# An antibody Fv against a Ruminococcus immunity protein domain

The target, an Immunity protein 30 domain-containing protein from Ruminococcus: MDTLLEKLESLVGSDDFEYDSEDIISEMEAEGAGFEIVEALLGIMERHPLADFGMPGAMVHFIERFYPQFVPLLIDSVKRAPSLHTVWMLNRCINGASDKSELLSVLEGVINNENADNAVRDNAKEFFEYQSGSVN

The starting antibody Fv: VH: QVQLVQSGAEVKKPGASVKVSCKGSGYKFLPTTIHWVRQAPGQRLEWIGEIKPSNLKTRYNQKFKGRVTLTVDISASTAYMELSSLRSEDTAVYYCARSIYLTDDFDIWGQGTLVTVSS VL: DVVMTQSPLSLPVTPGEPASISCRSSQSLLETFLMIALNWYLQKPGQSPQLLIYGASYRASGVPDRFSGSGSGTDFTLKISRVEAEDVGVYYCMQHGQLPLTFGQGTKVEIK

Folding the sequences together gives this model.
Amino acid sequence: MDTLLEKLESLVGSDDFEYDSEDIISEMEAEGAGFEIVEALLGIMERHPLADFGMPGAMVHFIERFYPQFVPLLIDSVKRAPSLHTVWMLNRCINGASDKSELLSVLEGVINNENADNAVRDNAKEFFEYQSGSVN
Amino acid sequence: QVQLVQSGAEVKKPGASVKVSCKGSGYKFLPTTIHWVRQAPGQRLEWIGEIKPSNLKTRYNQKFKGRVTLTVDISASTAYMELSSLRSEDTAVYYCARSIYLTDDFDIWGQGTLVTVSS
Amino acid sequence: DVVMTQSPLSLPVTPGEPASISCRSSQSLLETFLMIALNWYLQKPGQSPQLLIYGASYRASGVPDRFSGSGSGTDFTLKISRVEAEDVGVYYCMQHGQLPLTFGQGTKVEIK
């Protein structure tokens, strides 16, 4: 399992990442991977904050099958090391939430996170304004 | 105010190239995605491609790959679409539109740029 | 490519009456249950398109509550509870679940 995770991370940013990640995630699933690898997949996104993992990509599809159980892990990930992709995943959770207040607070925290990449902070601000029912 | 302003109408001959500009104002350019969409007379909207200013990644409708190039000038908050080897069927209004990163919800559209290709 | 098919293509309406527009995709637009990759746009005469509905059912900012969207999988509907004169134009559905992004043919809504 760790070898497949290392292989997956080594391919981040490659032109064929979307195809290659589908194969690797399928192999992890064939080896019995489940909820226990969600945090490791989020960790890959944390370490590559500007990378594009697909639309949404095999990693996101895998993680989101564990809704709502993955949401606390996503919140922790975004607070710890926000990325373009994980902030976008958080925005997807806001769309599905009946009570948006906690998730909106997490987005606001990214805006104010001086250790985060400025592009990620700006992205979080756009989502926050979008979700607050205002296009100002 | 939040807006996208496009360059003016163009008249081109077959085989030429055209480059349309799309300047954003009133919002943060970097965290968005810029899409290009065209509409030939009496036809449906057709997506051309997208570019993400934060990482310069592009995605193209395969129909246009090899003829279209999307670029940005981040300091000017301006996106460009260049379409080469023009044909008469490329006559259309070309729109730029923005979305928040990866949402594909085109919430702000440019005014459109008419490109006419005639011999 | 995912083919988006709208019906009707022409919809004459009387102001104050409801209107309904159907959009069908050639493939399921199932995302995770968190987001359906289906948007609706209105292009008023002489204007650029404007976003009405995202995620099949969420109204964009500033869109009146007489507009509502519904559906999942391959079948989607836009409803206008009471049509107003300002609602005339061409309505497009768009899928963004697969590249390339694709639009329906449009439904022209006009006053009888």

The site was largely helical. In the starting design, the heavy chain lay against a nonpolar patch of target M55, L84, W88, F127 and Y130, and formed salt bridges to the acidic E18, D52 and E126. The light chain met target Y67, R92 and N95, along with Y130 and the tail residue V135.

All effects described here were derived by scoring the interfaces of computed structures, and neither structures nor outcomes were measured. Numbering is sequential along each chain, and antibody residues are marked heavy-chain or light-chain. Each mutant was built from and compared with the template, the best design up to that point.

## 1. CDR-H3 and CDR-L2

Heavy-chain L102P + light-chain Y58N was predicted to be deleterious and was set aside. The leucine had rested on target M55 and W88, while the tyrosine had hydrogen-bonded to the backbone of target N95. The mutant could not be placed reliably. Proline may have distorted the loop, and asparagine has less reach than tyrosine, but their effects could not be separated.

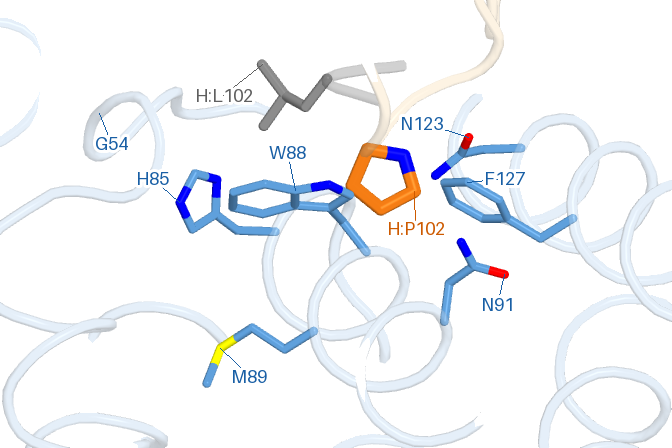
Heavy-chain L102P laid onto the template's pose, with the old side chain gray, the new one orange, and target residues including H85, W88 and F127 blue. Only one of the repeated predictions is pictured each time, with dashes for its possible hydrogen bonds; the text counts only contacts that most of the models share.

## 2. CDR-H3 and the light-chain framework

Heavy-chain Y101W + light-chain Y54I was predicted to be neutral, leaving the template unchanged. The larger tryptophan kept the contact with target L84 and reached D52 and H85. Isoleucine still met target Y130, but light-chain S61 lost its hold on target V135. Either both mutations were tolerated or their effects offset each other.

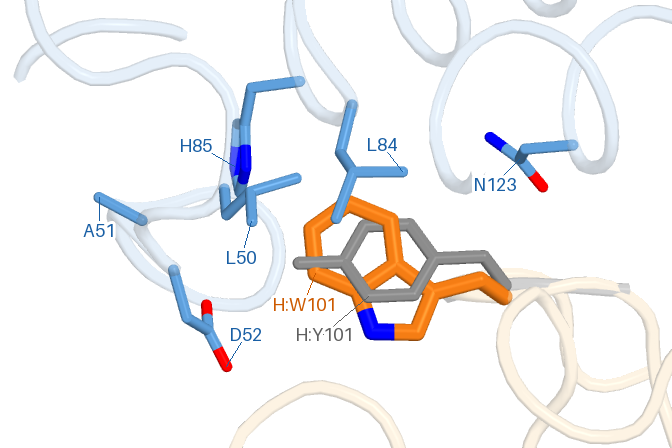
Heavy-chain Y101W with target D52, L84 and H85.

## 3. CDR-H1 and CDR-L1

Heavy-chain P31N + light-chain T32K was inferior by the score and was not kept. The proline had lain against target D122 and N123, and the threonine had hydrogen-bonded to target R92. Lysine could have been repelled by that arginine, but without a dependable model of the complex, neither mutation could be singled out.

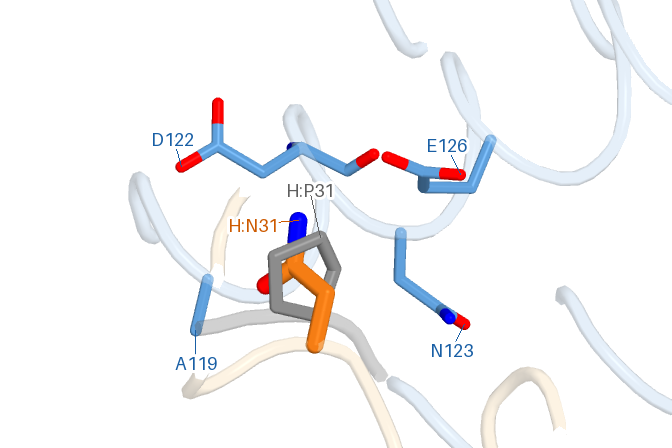
Heavy-chain P31N with target A119, D122, N123 and E126.

## 4. CDR-H3 and CDR-L2

Heavy-chain D105S + light-chain S61Y was predicted to be deleterious, so the template stood. The aspartate had hydrogen-bonded to target Y130, and the original serine to the backbone of target V135. Shortening one side chain and enlarging the other may have disturbed these bonds, although the mutant's binding geometry remained uncertain.

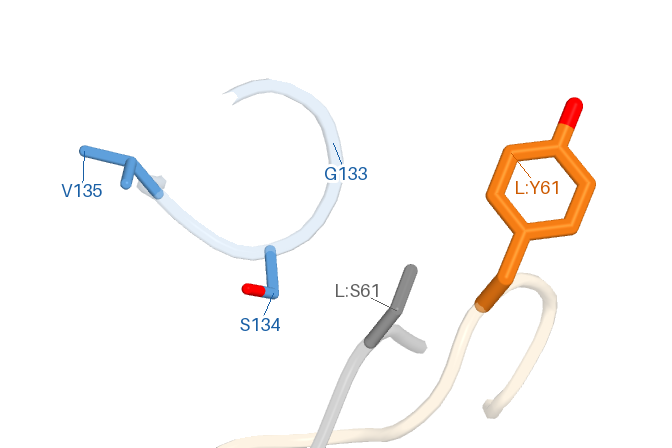
Light-chain S61Y with target G133, S134 and V135.

## 5. CDR-L1

Light-chain F33P was predicted to be beneficial, and the mutant became the template. Proline touched target Y67 as phenylalanine had. The gains lay elsewhere: light-chain L34 reached target F70 and C93, and heavy-chain Y101 reached target W88, although light-chain S61 left target V135. By restricting the backbone, proline may have presented the neighbouring leucine more favorably to a nonpolar surface.

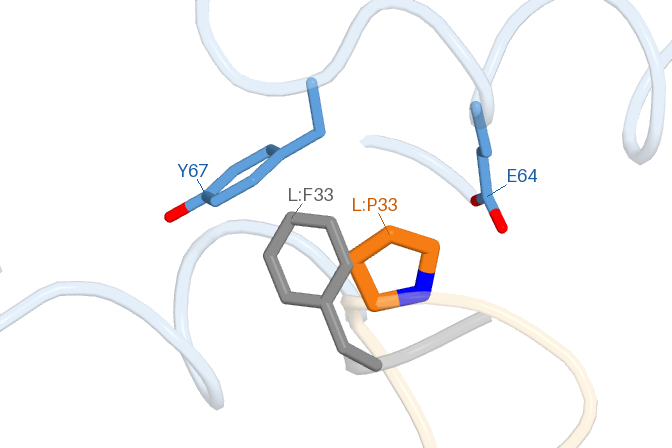
Light-chain F33P with target E64 and Y67.

## 6. CDR-H3

Heavy-chain Y101V was inferior by the score and was dropped. In this template, the tyrosine had contacted target L84, H85 and W88 and hydrogen-bonded to H85. Valine merely grazed target N123 and F127. Heavy-chain L102 took over contacts with target L84 and H85, but heavy-chain I100 lost target Y130. A short side chain apparently could not replace the aromatic ring.

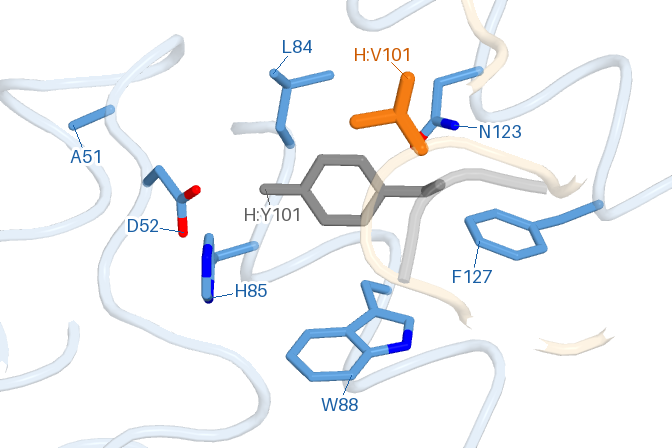
Heavy-chain Y101V with target L84, H85, W88, N123 and F127.

## 7. The light-chain framework

Light-chain Y54Q was predicted to be neutral and was not carried forward. Where tyrosine had leaned on target Y130, glutamine only brushed Y130 and N95. Heavy-chain L102 and light-chain T32 gained contacts, while heavy-chain Y101 lost some. Together with the earlier isoleucine mutant, this suggested that the framework position did not require a ring.

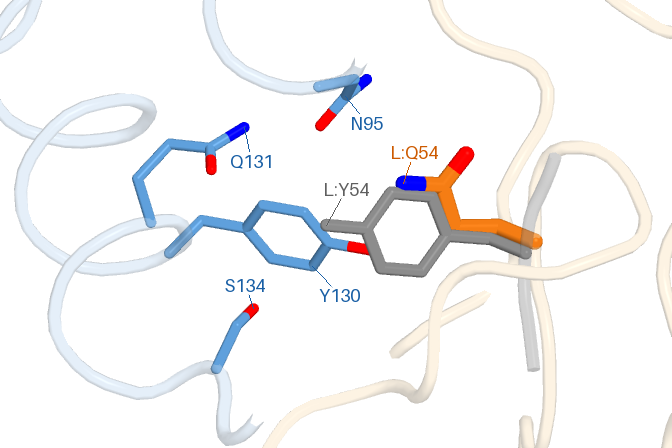
Light-chain Y54Q with target N95, Y130, Q131 and S134.

## 8. CDR-H3 and CDR-L2

Heavy-chain I100E + light-chain S61T was predicted to be strongly deleterious and was discarded. The isoleucine had nestled against target E126, F127 and Y130, and the serine had hydrogen-bonded to the backbone of target G133. No trustworthy arrangement emerged for the mutant. Placing a carboxylate beside aromatic rings and another acid was a plausible cause, but it was not tested alone.

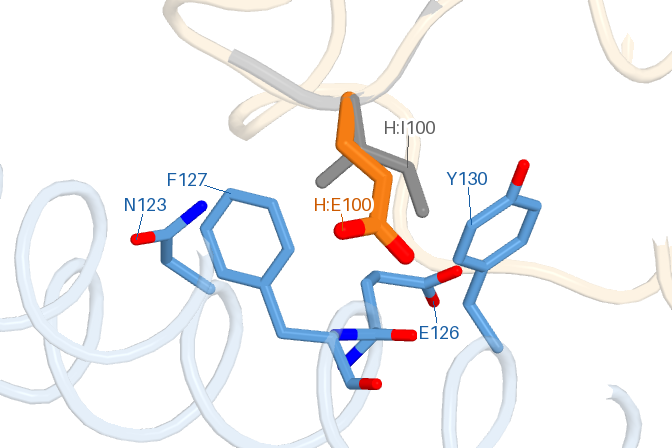
Heavy-chain I100E laid onto the template's pose, with target N123, E126, F127 and Y130.

## 9. CDR-H3

Heavy-chain Y101P was far inferior by the score, and the template was retained. The mutation removed the ring that had met target L84, H85 and W88, and the complex could no longer be modelled with confidence. Proline also lacks a backbone NH and constrains the loop, which may explain why it cost more than valine.

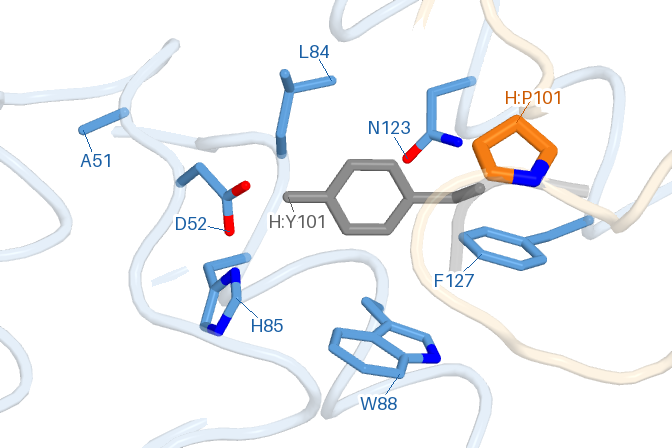
Heavy-chain Y101P with target L84, H85 and W88.

## 10. CDR-H3

Heavy-chain T103V was predicted to be deleterious and was not adopted. The threonine had sat against target F127, whereas the mutant's placement was uncertain. Valine has nearly the same shape, with a methyl replacing the hydroxyl. The hydroxyl may therefore have mattered, perhaps to loop conformation, though the target contacts did not show how.

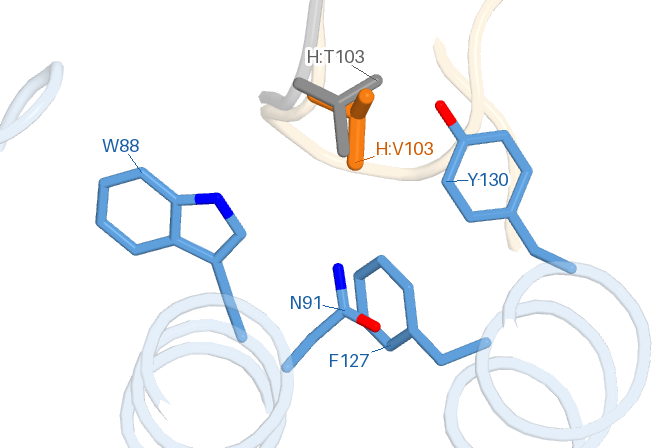
Heavy-chain T103V with target W88, N91, F127 and Y130.

## 11. CDR-H1

Heavy-chain P31V was far superior by the score and gave the next template. Valine touched target D122 and N123, just as proline had. Elsewhere, heavy-chain K28 gained packing against target E126, heavy-chain T103 against target W88, and light-chain T32 against target H61, while light-chain Y58 lost its hydrogen bond to target N95. Releasing the proline constraint while keeping a compact nonpolar side chain may have let the interface settle.

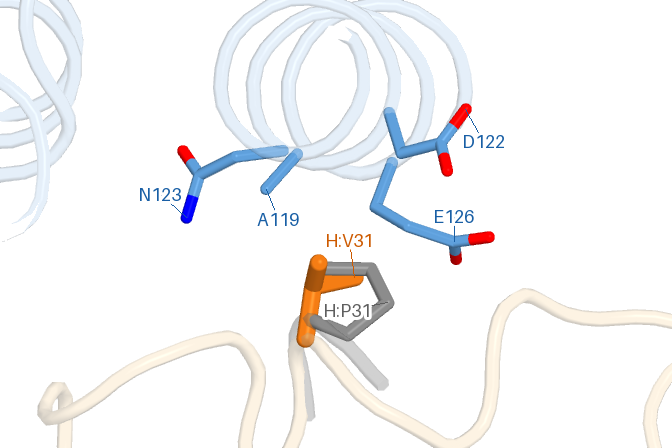
Heavy-chain P31V with target A119, D122, N123 and E126.

## 12. CDR-H1 and CDR-H3

Heavy-chain K28R + T103I was predicted to be strongly deleterious and was rejected. Arginine kept the lysine's contacts with target D122 and E126 and added salt bridges to E126 and E129, but came close to the like-charged target K125. Isoleucine lost the threonine's contacts with target W88 and F127 and found no steady partner. Either mutation could have contributed, and the new salt bridges did not rescue the pair.

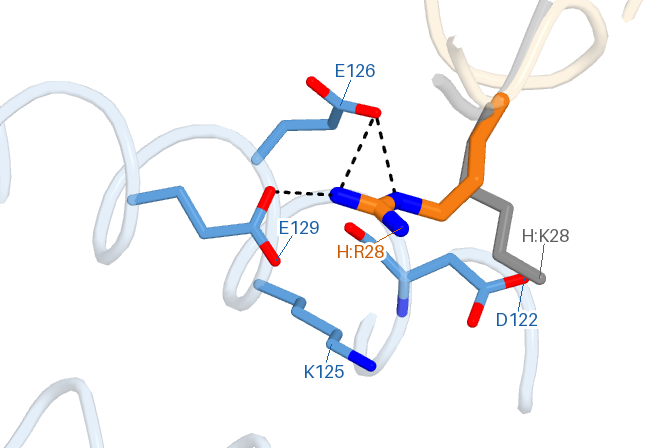
Heavy-chain K28R with target D122, K125, E126 and E129.

## 13. CDR-H1

Heavy-chain K28N was inferior by the score, leaving the template in place. Lysine had spanned target D122 and E126, with its backbone hydrogen-bonded to E126. Asparagine touched and hydrogen-bonded to D122 but gave up E126, and light-chain Y58 lost target G96. A shorter, uncharged side chain seemed less suited to this acidic stretch of helix.

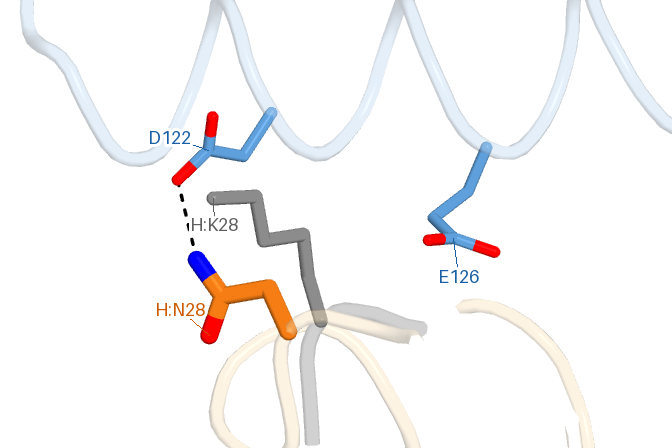
Heavy-chain K28N with target D122 and E126.

## 14. CDR-H1 and CDR-L2

Heavy-chain K28N + light-chain Y58F was predicted to be deleterious and was set aside. Asparagine again lost target E126, whereas phenylalanine preserved the tyrosine's contacts with target N95 and G96. Since the heavy-chain mutation was inferior alone, it probably accounted for the result, and removing the tyrosine hydroxyl did not compensate.

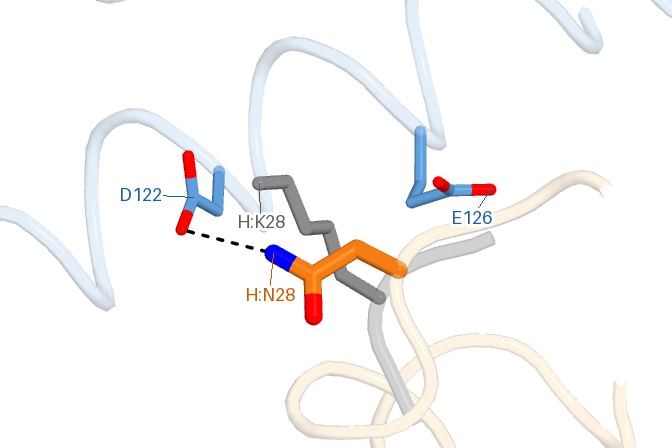
Heavy-chain K28N in the double mutant, with target D122 and E126.

## 15. CDR-H3 and CDR-L2

Heavy-chain D104R + light-chain A60Y was superior by the score, and both mutations entered the template. Aspartate had only skimmed target M55, and alanine had scarcely reached target Y130. Both larger replacements made fuller contact with those partners. Arginine's long aliphatic stem suits methionine, and tyrosine offers a broad face to another ring, but the credit could not be divided.

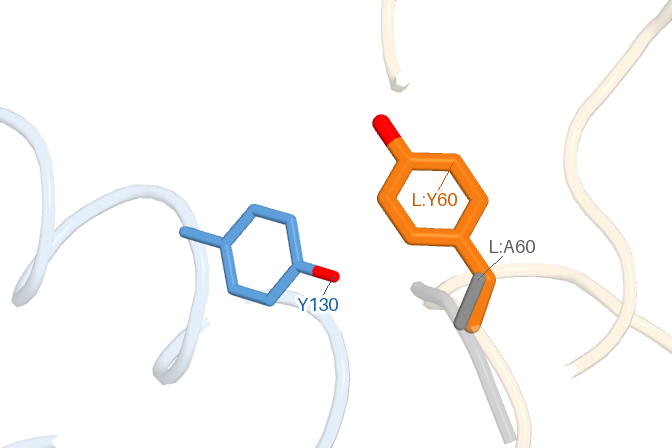
Light-chain A60Y with target Y130.

## 16. CDR-H2

Heavy-chain S54L was predicted to be beneficial and was carried forward. Serine had made no lasting contact, and leucine only grazed target L84 and A119. Heavy-chain L102 picked up target H85, heavy-chain I108 reached target V135, and the backbone of light-chain E31 hydrogen-bonded to target H61. Meanwhile, heavy-chain Y101 lost target H85 and W88. The leucine's own contacts explained little, so the benefit may have been indirect.

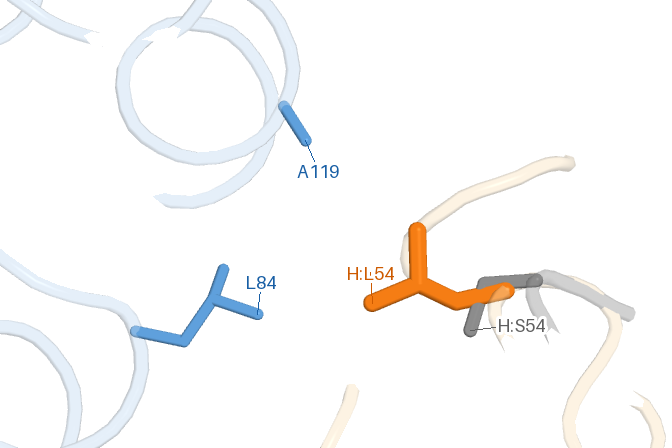
Heavy-chain S54L with target L84 and A119.

## 17. CDR-H1

Heavy-chain V31K was far inferior by the score and was not kept. Valine had fitted against target A119, D122 and N123, and lysine lost N123. Heavy-chain K28 also lost its packing and backbone hydrogen bond with target E126, and heavy-chain V2 left target V135. Despite the nearby acids, a long charged side chain apparently disturbed the seating of this loop.

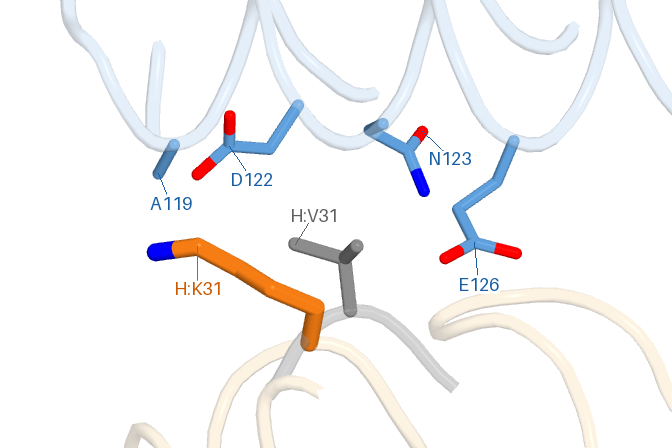
Heavy-chain V31K with target A119, D122, N123 and E126.

## The final design and the target's preferences

Mutant 16 was the best design overall, far superior to the start by the score, and its interface was predicted with confidence. It carried heavy-chain P31V + S54L + D104R and light-chain F33P + A60Y.

Its sequence: VH: QVQLVQSGAEVKKPGASVKVSCKGSGYKFLVTTIHWVRQAPGQRLEWIGEIKPLNLKTRYNQKFKGRVTLTVDISASTAYMELSSLRSEDTAVYYCARSIYLTRDFDIWGQGTLVTVSS VL: DVVMTQSPLSLPVTPGEPASISCRSSQSLLETPLMIALNWYLQKPGQSPQLLIYGASYRYSGVPDRFSGSGSGTDFTLKISRVEAEDVGVYYCMQHGQLPLTFGQGTKVEIK

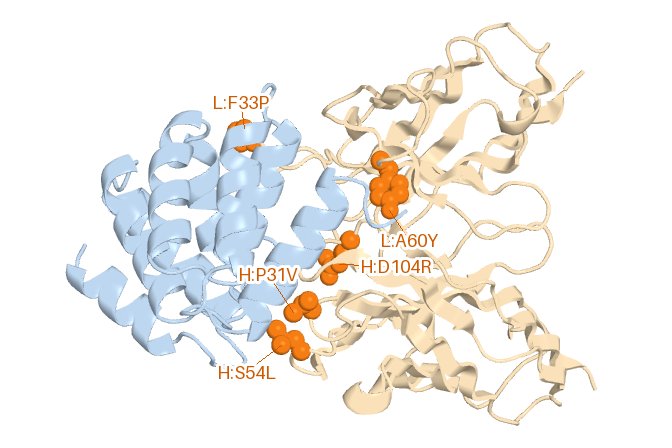
The final complex, with the target pale blue, the antibody pale orange, and side chains that differ from the start as orange spheres.

The predictions favored a nonpolar core in CDR-H3, with heavy-chain I100 against target F127 and Y130, heavy-chain L102 against target M55, H85 and W88, and a large aromatic residue at heavy-chain 101 beside target L84. Valine and especially proline were disfavored at 101, and threonine was preferred to valine at heavy-chain 103. Heavy-chain I100E, L102P and T103I each appeared only in an inferior pair, making the case against them less direct.

Around that core, the favored design matched the target's acids with bases: heavy-chain K28 and R98 faced target D122 and E126, and heavy-chain K52 and K57 faced target D52. Of these positions only 28 was varied, and lysine was preferred to asparagine. Positive charge did not suit every position, however. At heavy-chain 31, against target A119, D122 and N123, compact valine was strongly favored over both lysine and proline.

At the edges, the predictions favored proline at light-chain 33 beside target Y67, leucine at heavy-chain 54, and the combination of heavy-chain R104 on target M55 with light-chain Y60 on target Y130. Light-chain 54 tolerated change. Overall, they favored preserving the central nonpolar contacts and refining the fit of the surrounding loops, with proline and charge judged one position at a time.